Problems and Solutions in Binder Design: A Minibinder for a Phosphohexomutase Domain

The target is an alpha-D-phosphohexomutase alpha/beta/alpha domain-containing protein from Anisakis simplex, and the sequence shown may be a single domain of it. The binder is a minibinder of 83 residues. Structures and binding outcomes alike are computed here, not measured in a laboratory.

Target sequence: MAEKQADGEWKVFAGNEMGALISWWTWKSWKKENPNGDASNLYMLNSAVSSSIVKTMATKEGFKNELTLTGFKWMGNKADELTKQGKHVILAWEESIGFMAGNPLDKDGVTAAGIFAEMASYLHSENLTLAKQLFNIYKELVQFIDSLSFSPYRLKLSKD

Starting binder sequence: LSKKTELILQQMINRGLIEELSSYESDDKEERSFRVRNRFSPDPAILKIIYEYDPESNKIITRYYAELEDGEILFILQEEEDN

Predicted structure:
């Protein structure tokens, strides 16, 4: 995915950068549609080789994150398992293969494109870009980790 | 576009997430345009999907353009598959 920057250069987003953006947007969207919802049954999945950004975000915001083996099959199997337990999987993604998002979950480039199109239009209305929002996500998560500096929770999170 | 992609697009339309604006097809190219609903702003995006065969690489390339209504490009997303 590429976005034109203010200097006229194009930023190409890495898979983990796209994953951070879509995880943030998926959580924001769920909160809007479920303002009184209980996030303790809510799950986002990502592969074991991906960044721990989603885990940090989950801890900060109160939803759950679980890691899976790389591959659509493993994410689908984990999502099915959680659904049988009465949990709600709202996102699954991996850096090299793509995203499963929506209800029901579906792996397809058109789904990702639609989600990012809504996100990008919203960010534009806030005088933001995808790149600026990505920076804000990282900044907030770093600030959250720093606020836990002398807490047992920081030690558990930082081992990712 | 693939049969799977058409089913997903139809589901997105049925849920009110997108509205089809235009469609064009030739022997080696398909172009589709949609208005994308925005849950947080009255400003919709335009999603353009260009699906074409590239004979040099022998691959099918799908490009997604997200635009504002005035034509400003927000991002470009590309996928490839073997033909």
């Amino acid at each position: 995915m590429a976005e034109k920057q203010a200097d006229g250069e194009w930023k190409v987003f890495a898979g983990n950068e796209m994953g951070a953006l879509i995880s943030w947007w998926t959580w924001k969207s769920w909160k809007k549609e479920n303002p009184n919802g209980d996030a303790s049954n809510l799950y986002m999945l990502n592969s074991a080789v991906s960044s721990s950004i989603v885990k940090t975000m989950a801890t900060k915001e109160g939803f759950k994150n679980e890691l899976t083996l790389t591959g659509f099959k493993w994410m689908g199997n984990k999502a099915d398992e959680l659904t049988k337990q009465g949990k709600h999987v709202i996102l699954a993604w991996e850096e090299s293969i793509g995203f499963m998002a929506g209800n029901p979950l579906d792996k397809d480039g058109v789904t990702a494109a639609g989600i990012f199109a809504e996100m990008a239009s919203y960010l534009h209305s806030e005088n933001l870009t995808l790149a600026k929002q990505l920076f804000n996500i990282y900044k907030e998560l770093v600030q959250f980790i720093d606020s836990l500096s002398f807490s047992p929770y920081r030690l558990k999170l930082s081992k990712d | 576009l693939s049969k799977k992609t058409e089913l997903i697009l139809q589901q997105m339309i049925n849920r009110g997430l997108i509205e089809e604006l235009s469609s064009y097809e030739s022997d080696d190219k398909e172009e589709r345009s949609f208005r994308v609903r925005n849950r947080f702003s009255p400003d919709p995006a335009i999603l353009k999907i260009i699906y074409e065969y590239d004979p040099e690489s022998n691959k099918i390339i799908t490009r997604y353009y997200a635009e504002l209504e005035d034509g400003e490009i927000l991002f470009i997303l590309q996928e490839e598959e073997d033909n």

How does the starting design sit? Its first helix lies near the target's loop at Asp106 to Asp108, with Thr5, Ile8 and Leu9 all touching the target's Val110. Its strands cover a mostly small and oily helical surface, where Tyr64 meets the target's Gly109, Val110 and Ala113, and Ala66 meets Ala117. A binder loop reaches over the edge: Arg39 forms salt bridges with the target's Glu33 and Glu118, while Phe40 nestles among the target's Trp25, Lys28, Ser29, Lys32 and Tyr122. This design is the first baseline, and each trial is judged against the baseline of its moment.

Problem: Trial 1 makes three replacements, Ile8 to Ser, Arg39 to Lys and Leu74 to Phe. In the first helix, Ile8 touches the target's Asp106, Asp108 and Val110. Arg39, in the loop, holds Glu33 and Glu118 and hydrogen-bonds to Ser29. Leu74, in the fifth strand, rests on Ala120, Ser121 and His124. What does the trio do to the interaction with the target?

Solution: Nothing notable; the interaction is predicted to hold, and the baseline stays. Ser8 now hydrogen-bonds to the target's Asp108, Lys39 keeps the salt bridge with Glu118 but not the one with Glu33, and Phe74 touches Glu3 and Ala120. Lysine probably serves here because it is still positively charged opposite acidic residues.

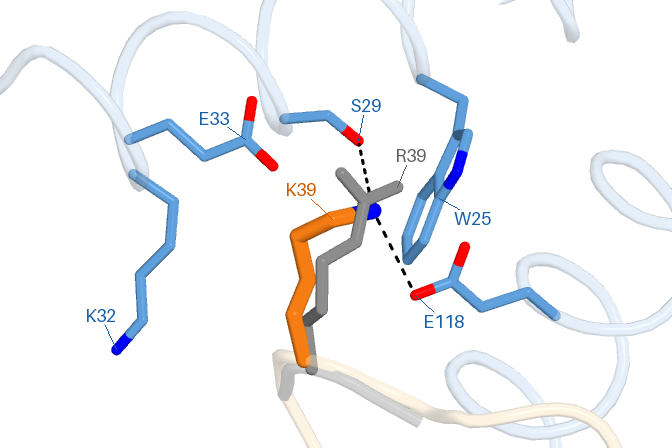
Arg39 to Lys, with the old side chain in gray, the new one in orange, and the target's Trp25, Ser29, Lys32, Glu33 and Glu118 in blue. Here and below, any dashes link polar atoms that lie close in one sampled model; the text counts only contacts that most of the models share.

Problem: Trial 2 is a single replacement, Asp43 to Asn, in the binder's loop. Asp43 hydrogen-bonds to the target's Ser121 through its own backbone. Does the variant lose or gain affinity relative to the baseline?

Solution: Neither gain nor loss is predicted, so the baseline stays. Asn43 makes the same backbone bond to Ser121. As the contact belongs to the backbone, the side chain's loss of charge likely matters little.

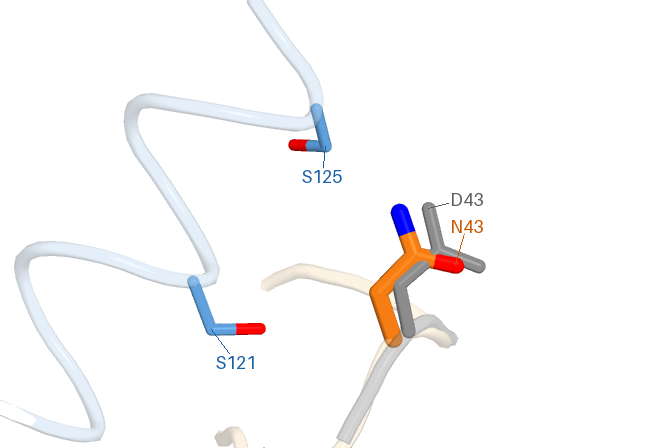
Asp43 to Asn, with the target's Ser121 and Ser125.

Problem: Trial 3 pairs Arg37 to Lys with Ala66 to Gln. Arg37, in the second strand, only grazes the target's Glu118. Ala66, in the fourth strand, lies against Ala117. Does predicted binding drop?

Solution: Yes, it is predicted to drop, plainly, and the baseline stays. Lys37 grazes Glu118 just as before. Gln66 still touches the target's Ala117 and adds a hydrogen bond to its backbone, yet Thr5 loses its bond to Asp108, and Val36 and Arg39 lose packing against Glu118. A larger, polar side chain may suit this small, oily spot poorly, though the pair is not separated here.

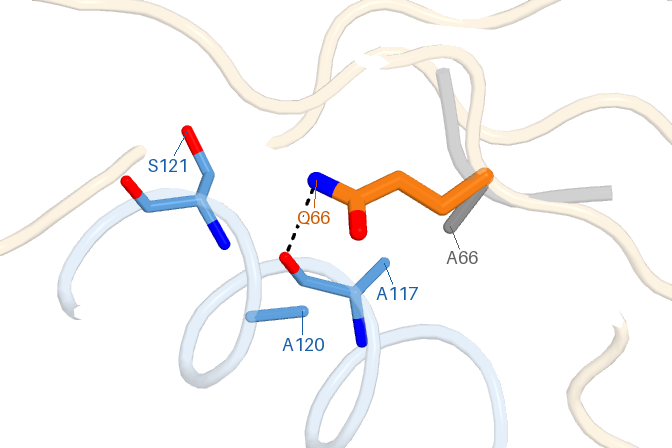
Ala66 to Gln, with the target's Ala117, Ala120 and Ser121.

Problem: Trial 4 joins Ala45 to Asp, in the third strand, with Ile76 to Thr, in the fifth. Ala45 touches the target's Ala117. Ile76 pairs backbone to backbone with Ala2 and leans on Trp10. Is it correct to say that this variant outperforms the baseline in predicted binding?

Solution: Incorrect; predicted performance is on par, and the baseline stays. Asp45 keeps Ala117 and also reaches the target's Ser121, while Thr76 retains both the backbone pairing and Trp10. The near-unchanged contacts at both positions fit the level result.

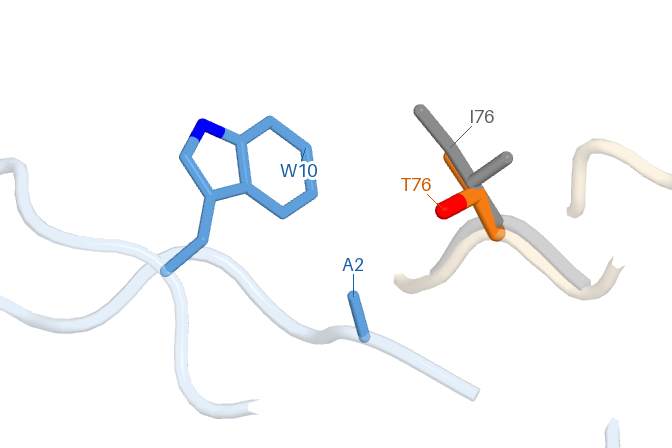
Ile76 to Thr, with the target's Ala2 and Trp10.

Problem: Trial 5 changes Lys4 to Arg in the first helix. The lysine hydrogen-bonds to the backbone of the target's Lys107. Would ordering this replacement give a better binder than the baseline?

Solution: No, an equivalent binder is predicted, and the baseline stays. Arg4 keeps that bond and adds a salt bridge with the target's Asp108. The positive charge was already present, which may be why the extra bridge brings no predicted gain.

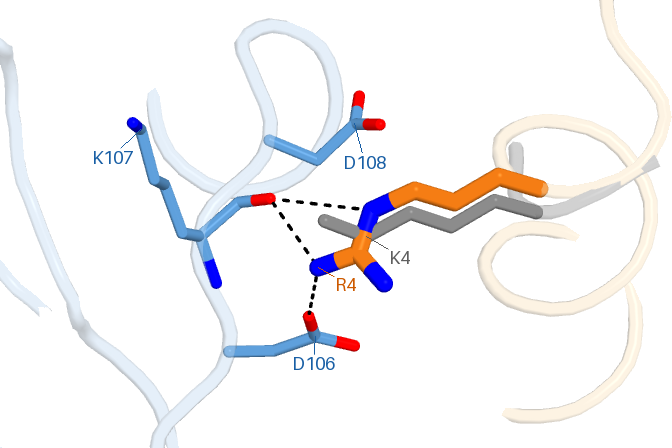
Lys4 to Arg, with the target's Asp106, Lys107 and Asp108.

Problem: Trial 6 is Glu72 to Gln, in the fifth strand. Glu72 makes only slight contact with the target's His124. Sort the replacement into one of three bins: stronger binder, weaker binder, or no change.

Solution: Stronger binder, by prediction, so the design with Gln72 becomes the baseline. Gln72 touches His124 as lightly as before. Elsewhere, Ser41 gains a hydrogen bond to the target's Ser125, but Tyr64 loses its bond to the backbone of Val110. The replacement removes a negative charge, but the contacts do not explain the gain.

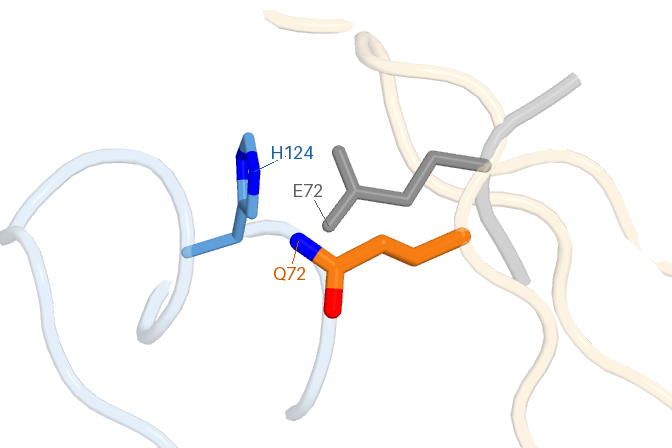
Glu72 to Gln, with the target's His124.

Problem: Trial 7 combines Val36 to Arg, Ala66 to Ile and Leu77 to Glu. Val36, in the second strand, touches the target's Glu118; Ala66 touches Ala117; Leu77, in the fifth strand, covers Gly109. What does the set do to the interaction?

Solution: It is predicted to loosen the interaction by a large margin, and the baseline stays. Arg36 gains a salt bridge with the target's Glu118 and a hydrogen bond to the backbone of Gly114. Ile66 reaches Phe116 as well as Ala117, but Glu77 has no lasting contact with the target. A charged side chain probably fits poorly where an oily one sat, though the trial cannot assign the loss to one replacement.

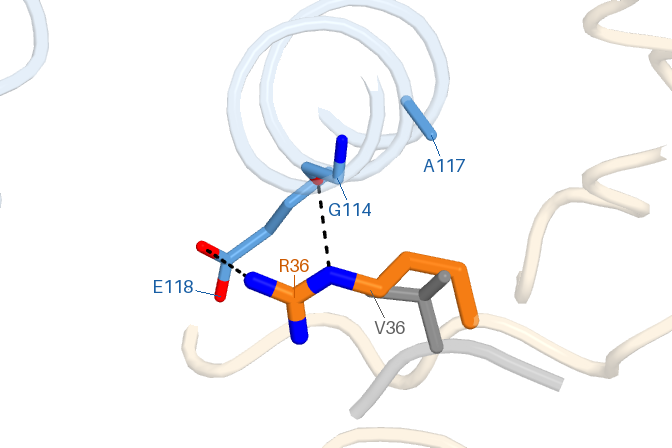
Val36 to Arg, with the target's Gly114, Ala117 and Glu118.

Problem: Trial 8 brings Arg37 to Gln, Ala66 to Val and Leu74 to Phe. In the current baseline, Arg37 grazes the target's Glu33 and Glu118, Ala66 touches Ala117, and Leu74 lies against Met1, Glu3 and Leu130. Does the variant lose or gain affinity?

Solution: It is predicted to lose affinity, and heavily; the baseline stays. Gln37 grazes only Glu118, Val66 still touches Ala117, and Phe74 keeps its neighbors and adds Ala120. Away from these positions, Thr5 loses its hydrogen bond to the target's Asp108, and Arg15 loses one to the backbone of Asn103. The local contacts do not account for so large a fall.

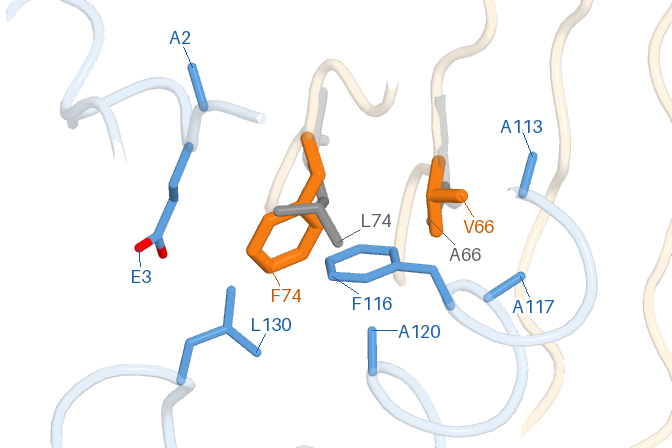
Leu74 to Phe and Ala66 to Val, with the target's Ala2, Glu3, Ala113, Phe116, Ala117, Ala120 and Leu130.

Problem: Trial 9 is Tyr64 to Arg alone, in the fourth strand. The tyrosine rests on the target's Gly109, Val110 and Ala113. Does predicted binding drop?

Solution: Yes, it is predicted to drop, and by a wide margin; the baseline stays. Arg64 touches the same three residues and even gains a hydrogen bond to the backbone of the target's Asp108. The likely reason is that a charged chain is a poor exchange for an aromatic ring on a small, oily surface.

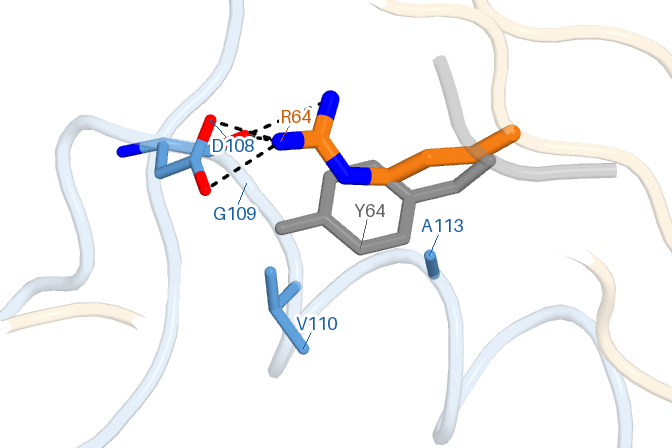
Tyr64 to Arg, with the target's Asp108, Gly109, Val110 and Ala113.

Problem: Trial 10 is Leu68 to Glu, also in the fourth strand. Leu68 covers the target's Ala120 and His124. Is it correct to say that the variant outperforms the baseline in predicted binding?

Solution: Incorrect; it is predicted to underperform, plainly, and the baseline stays. Glu68 keeps His124 and hydrogen-bonds to the target's Ser121, but gives up Ala120. The new bond probably does not repay the cost of placing a charge where an oily side chain sat.

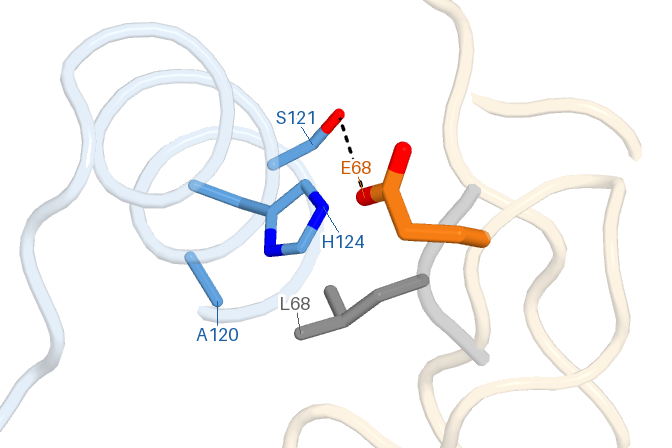
Leu68 to Glu, with the target's Ala120, Ser121 and His124.

Problem: Trial 11 makes three replacements, Arg39 to Lys, Phe40 to Tyr and Leu77 to Met. Arg39 bridges the target's Glu33 and Glu118 and hydrogen-bonds to Ser29. Phe40 sits among Trp25, Lys28, Ser29, Lys32 and Tyr122, and Leu77 touches Gly109. Would ordering the set give a better binder?

Solution: No, a worse binder is predicted, and the baseline stays. Lys39 keeps only the salt bridge with the target's Glu33. Tyr40 gains a hydrogen bond to the backbone of Ser29 but leaves Lys28, and Met77 extends to Phe99 and Phe116. The thinner set of contacts at 39 may contribute, since the Lys39 of trial 1 held on to Glu118, but no replacement is isolated.

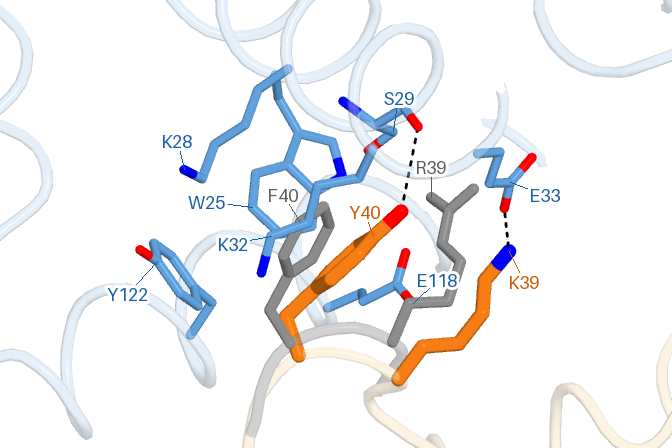
Phe40 to Tyr and Arg39 to Lys, with the target's Trp25, Lys28, Ser29, Lys32, Glu33, Glu118 and Tyr122.

Problem: Trial 12 combines Arg39 to Phe, Ala45 to His and Leu74 to Gly. Arg39 makes the bridges just described, Ala45 skims the target's Ala117, Glu118 and Ser121, and Leu74 rests on Met1, Glu3 and Leu130. Stronger binder, weaker binder, or no change?

Solution: Weaker binder, by prediction and by a large margin; the baseline stays. The model no longer places the binder reliably on the target, so there are no new contacts to read. Phenylalanine cannot form salt bridges with Glu33 and Glu118, which may contribute, but the three replacements remain entangled.

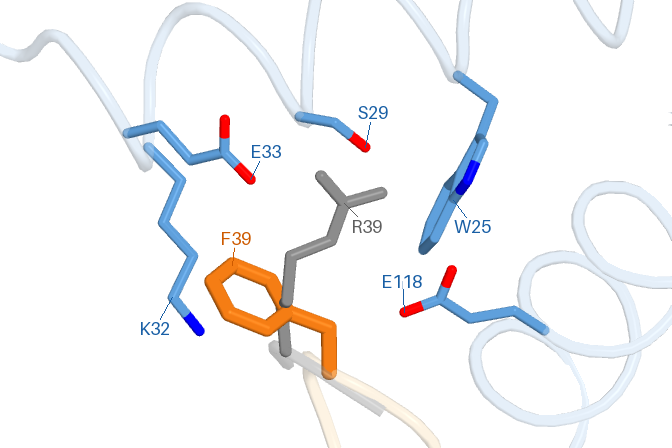
Arg39 to Phe, with the target's Trp25, Ser29, Lys32, Glu33 and Glu118.

Problem: Trial 13 pairs Pro44 to Ser, at the start of the third strand, with Leu77 to Met. Pro44 hydrogen-bonds to the target's Ser121 through its backbone, and Leu77 touches Gly109. What does the pair do to the interaction?

Solution: It is predicted to tighten the interaction, and the design with Ser44 and Met77 becomes the baseline. Ser44 merely skims Ser121, and Asp43 loses its backbone bond there too. Met77 now touches the target's Phe99, Ala112 and Phe116. A long, oily side chain meeting more oily surface is a plausible source of the gain, though the pair is not separated.

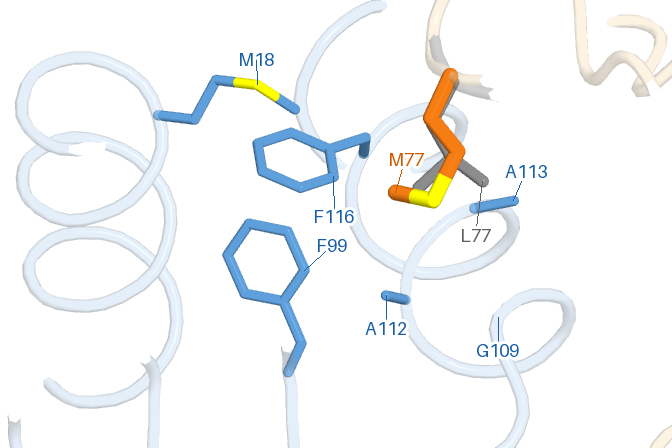
Leu77 to Met, with the target's Met18, Phe99, Gly109, Ala112, Ala113 and Phe116.

Problem: Trial 14 tests Arg37 to Lys by itself. In the second strand, Arg37 only grazes the target's Glu118. Does the variant lose or gain affinity?

Solution: Neither, by prediction, and the baseline stays. Lys37 grazes Glu118 in the same way. The charge is kept and the contact was slight, so a level result is unsurprising.

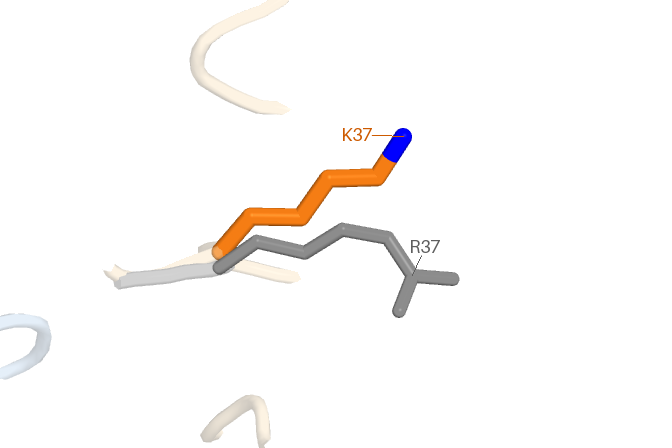
Arg37 to Lys, with no target residue close enough to be drawn.

Problem: Trial 15 joins Asn38 to Ala, in the loop, with Ala66 to Met. Asn38 hydrogen-bonds to the target's Ser121 and touches Glu118 and Tyr122, while Ala66 lies against Ala117. Does predicted binding drop?

Solution: Yes, it is predicted to drop far, and the baseline stays. Ala38 still touches Glu118, Ser121 and Tyr122 but has no hydrogen bond to Ser121, and Met66 spreads over Phe116, Ala117 and Ala120. The lost polar contact and the bulkier side chain are both candidates, and the trial cannot choose between them.

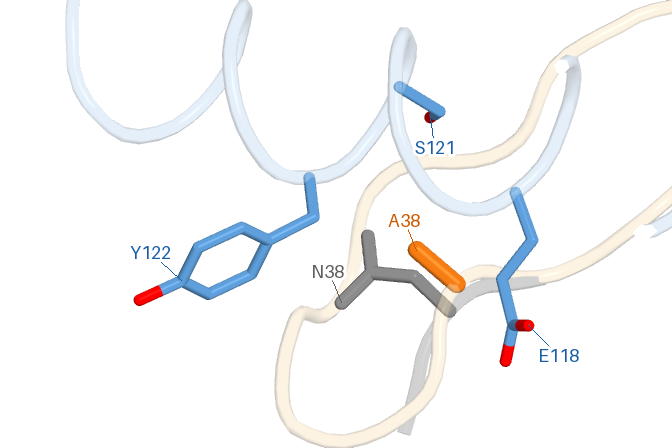
Asn38 to Ala, with the target's Glu118, Ser121 and Tyr122.

Problem: Trial 16 combines Leu1 to Met, Arg37 to Lys and Glu69 to Ser. Leu1, at the chain's start, has no lasting contact with the target; Arg37 grazes Glu118; Glu69, in a loop, skims His124. Is it correct to say that the variant outperforms the baseline?

Solution: Correct; it is predicted to outperform it, and all three replacements are carried forward. Met1 still has no lasting contact and Lys37 still grazes Glu118, but Ser69 hydrogen-bonds to the target's His124. Since Arg37 to Lys alone is neutral in trial 14, that new bond is a plausible contributor, though Leu1 to Met is not tested separately.

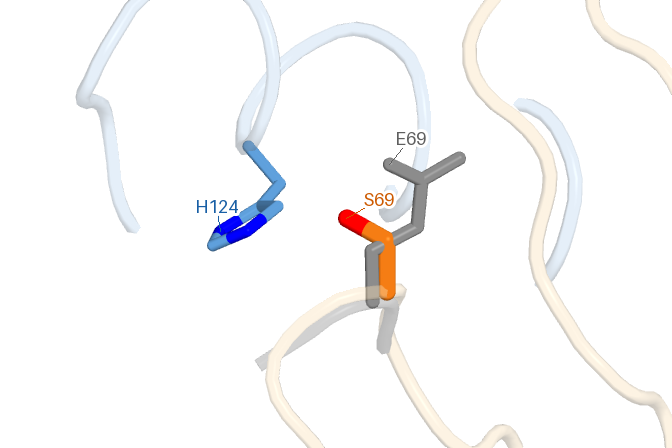
Glu69 to Ser, with the target's His124.

The overall best is therefore the design from trial 16, predicted to bind far better than the start. It carries Met1, Lys37, Ser44, Ser69, Gln72 and Met77.

Final binder sequence: MSKKTELILQQMINRGLIEELSSYESDDKEERSFRVKNRFSPDSAILKIIYEYDPESNKIITRYYAELSDGQILFIMQEEEDN

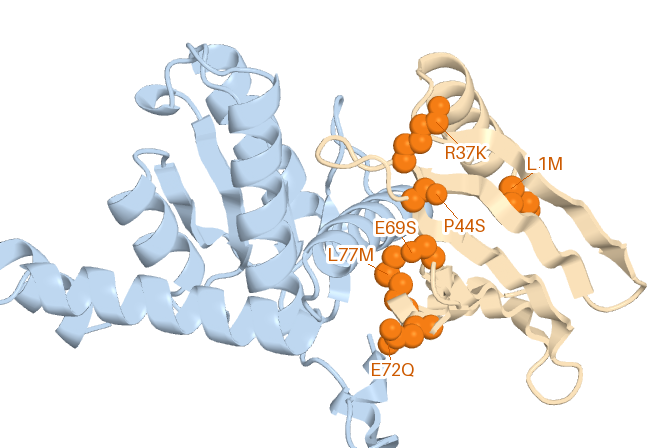
The whole final complex, with the target in pale blue, the binder in pale orange, and the side chains that differ from the start as orange spheres.

What does this target want from a binder? The predictions favor an oily, aromatic-bearing surface over the target's helical face, framed by a few well-placed polar contacts. Position 64 wants its tyrosine against Gly109, Val110 and Ala113, and position 68 wants an oily side chain by Ala120 and His124; a charge at either one, tested alone, is predicted to hurt. Position 77 seems to want an oily side chain too. Methionine there appears in one better and one worse combination, and glutamate in a far worse one.

Position 66 seems to want to stay small beside Ala117. Gln, Ile, Val and Met all appear in weaker designs, though always with other replacements. At 39, a positive charge facing Glu33 and Glu118 looks valuable: arginine is kept throughout, lysine gives mixed results, and phenylalanine appears in the design that loses its reliable placement. Phe40 fills the neighboring aromatic site, and Asn38 offers a polar contact to Ser121, but neither is tested alone.

Near His124, the predictions favor uncharged Gln72, and probably Ser69, over glutamate. Positions 4, 37 and 43 tolerate close relatives of their residues. Above all, avoid putting charge on the oily face, and do not count on a new hydrogen bond or salt bridge to pay for it.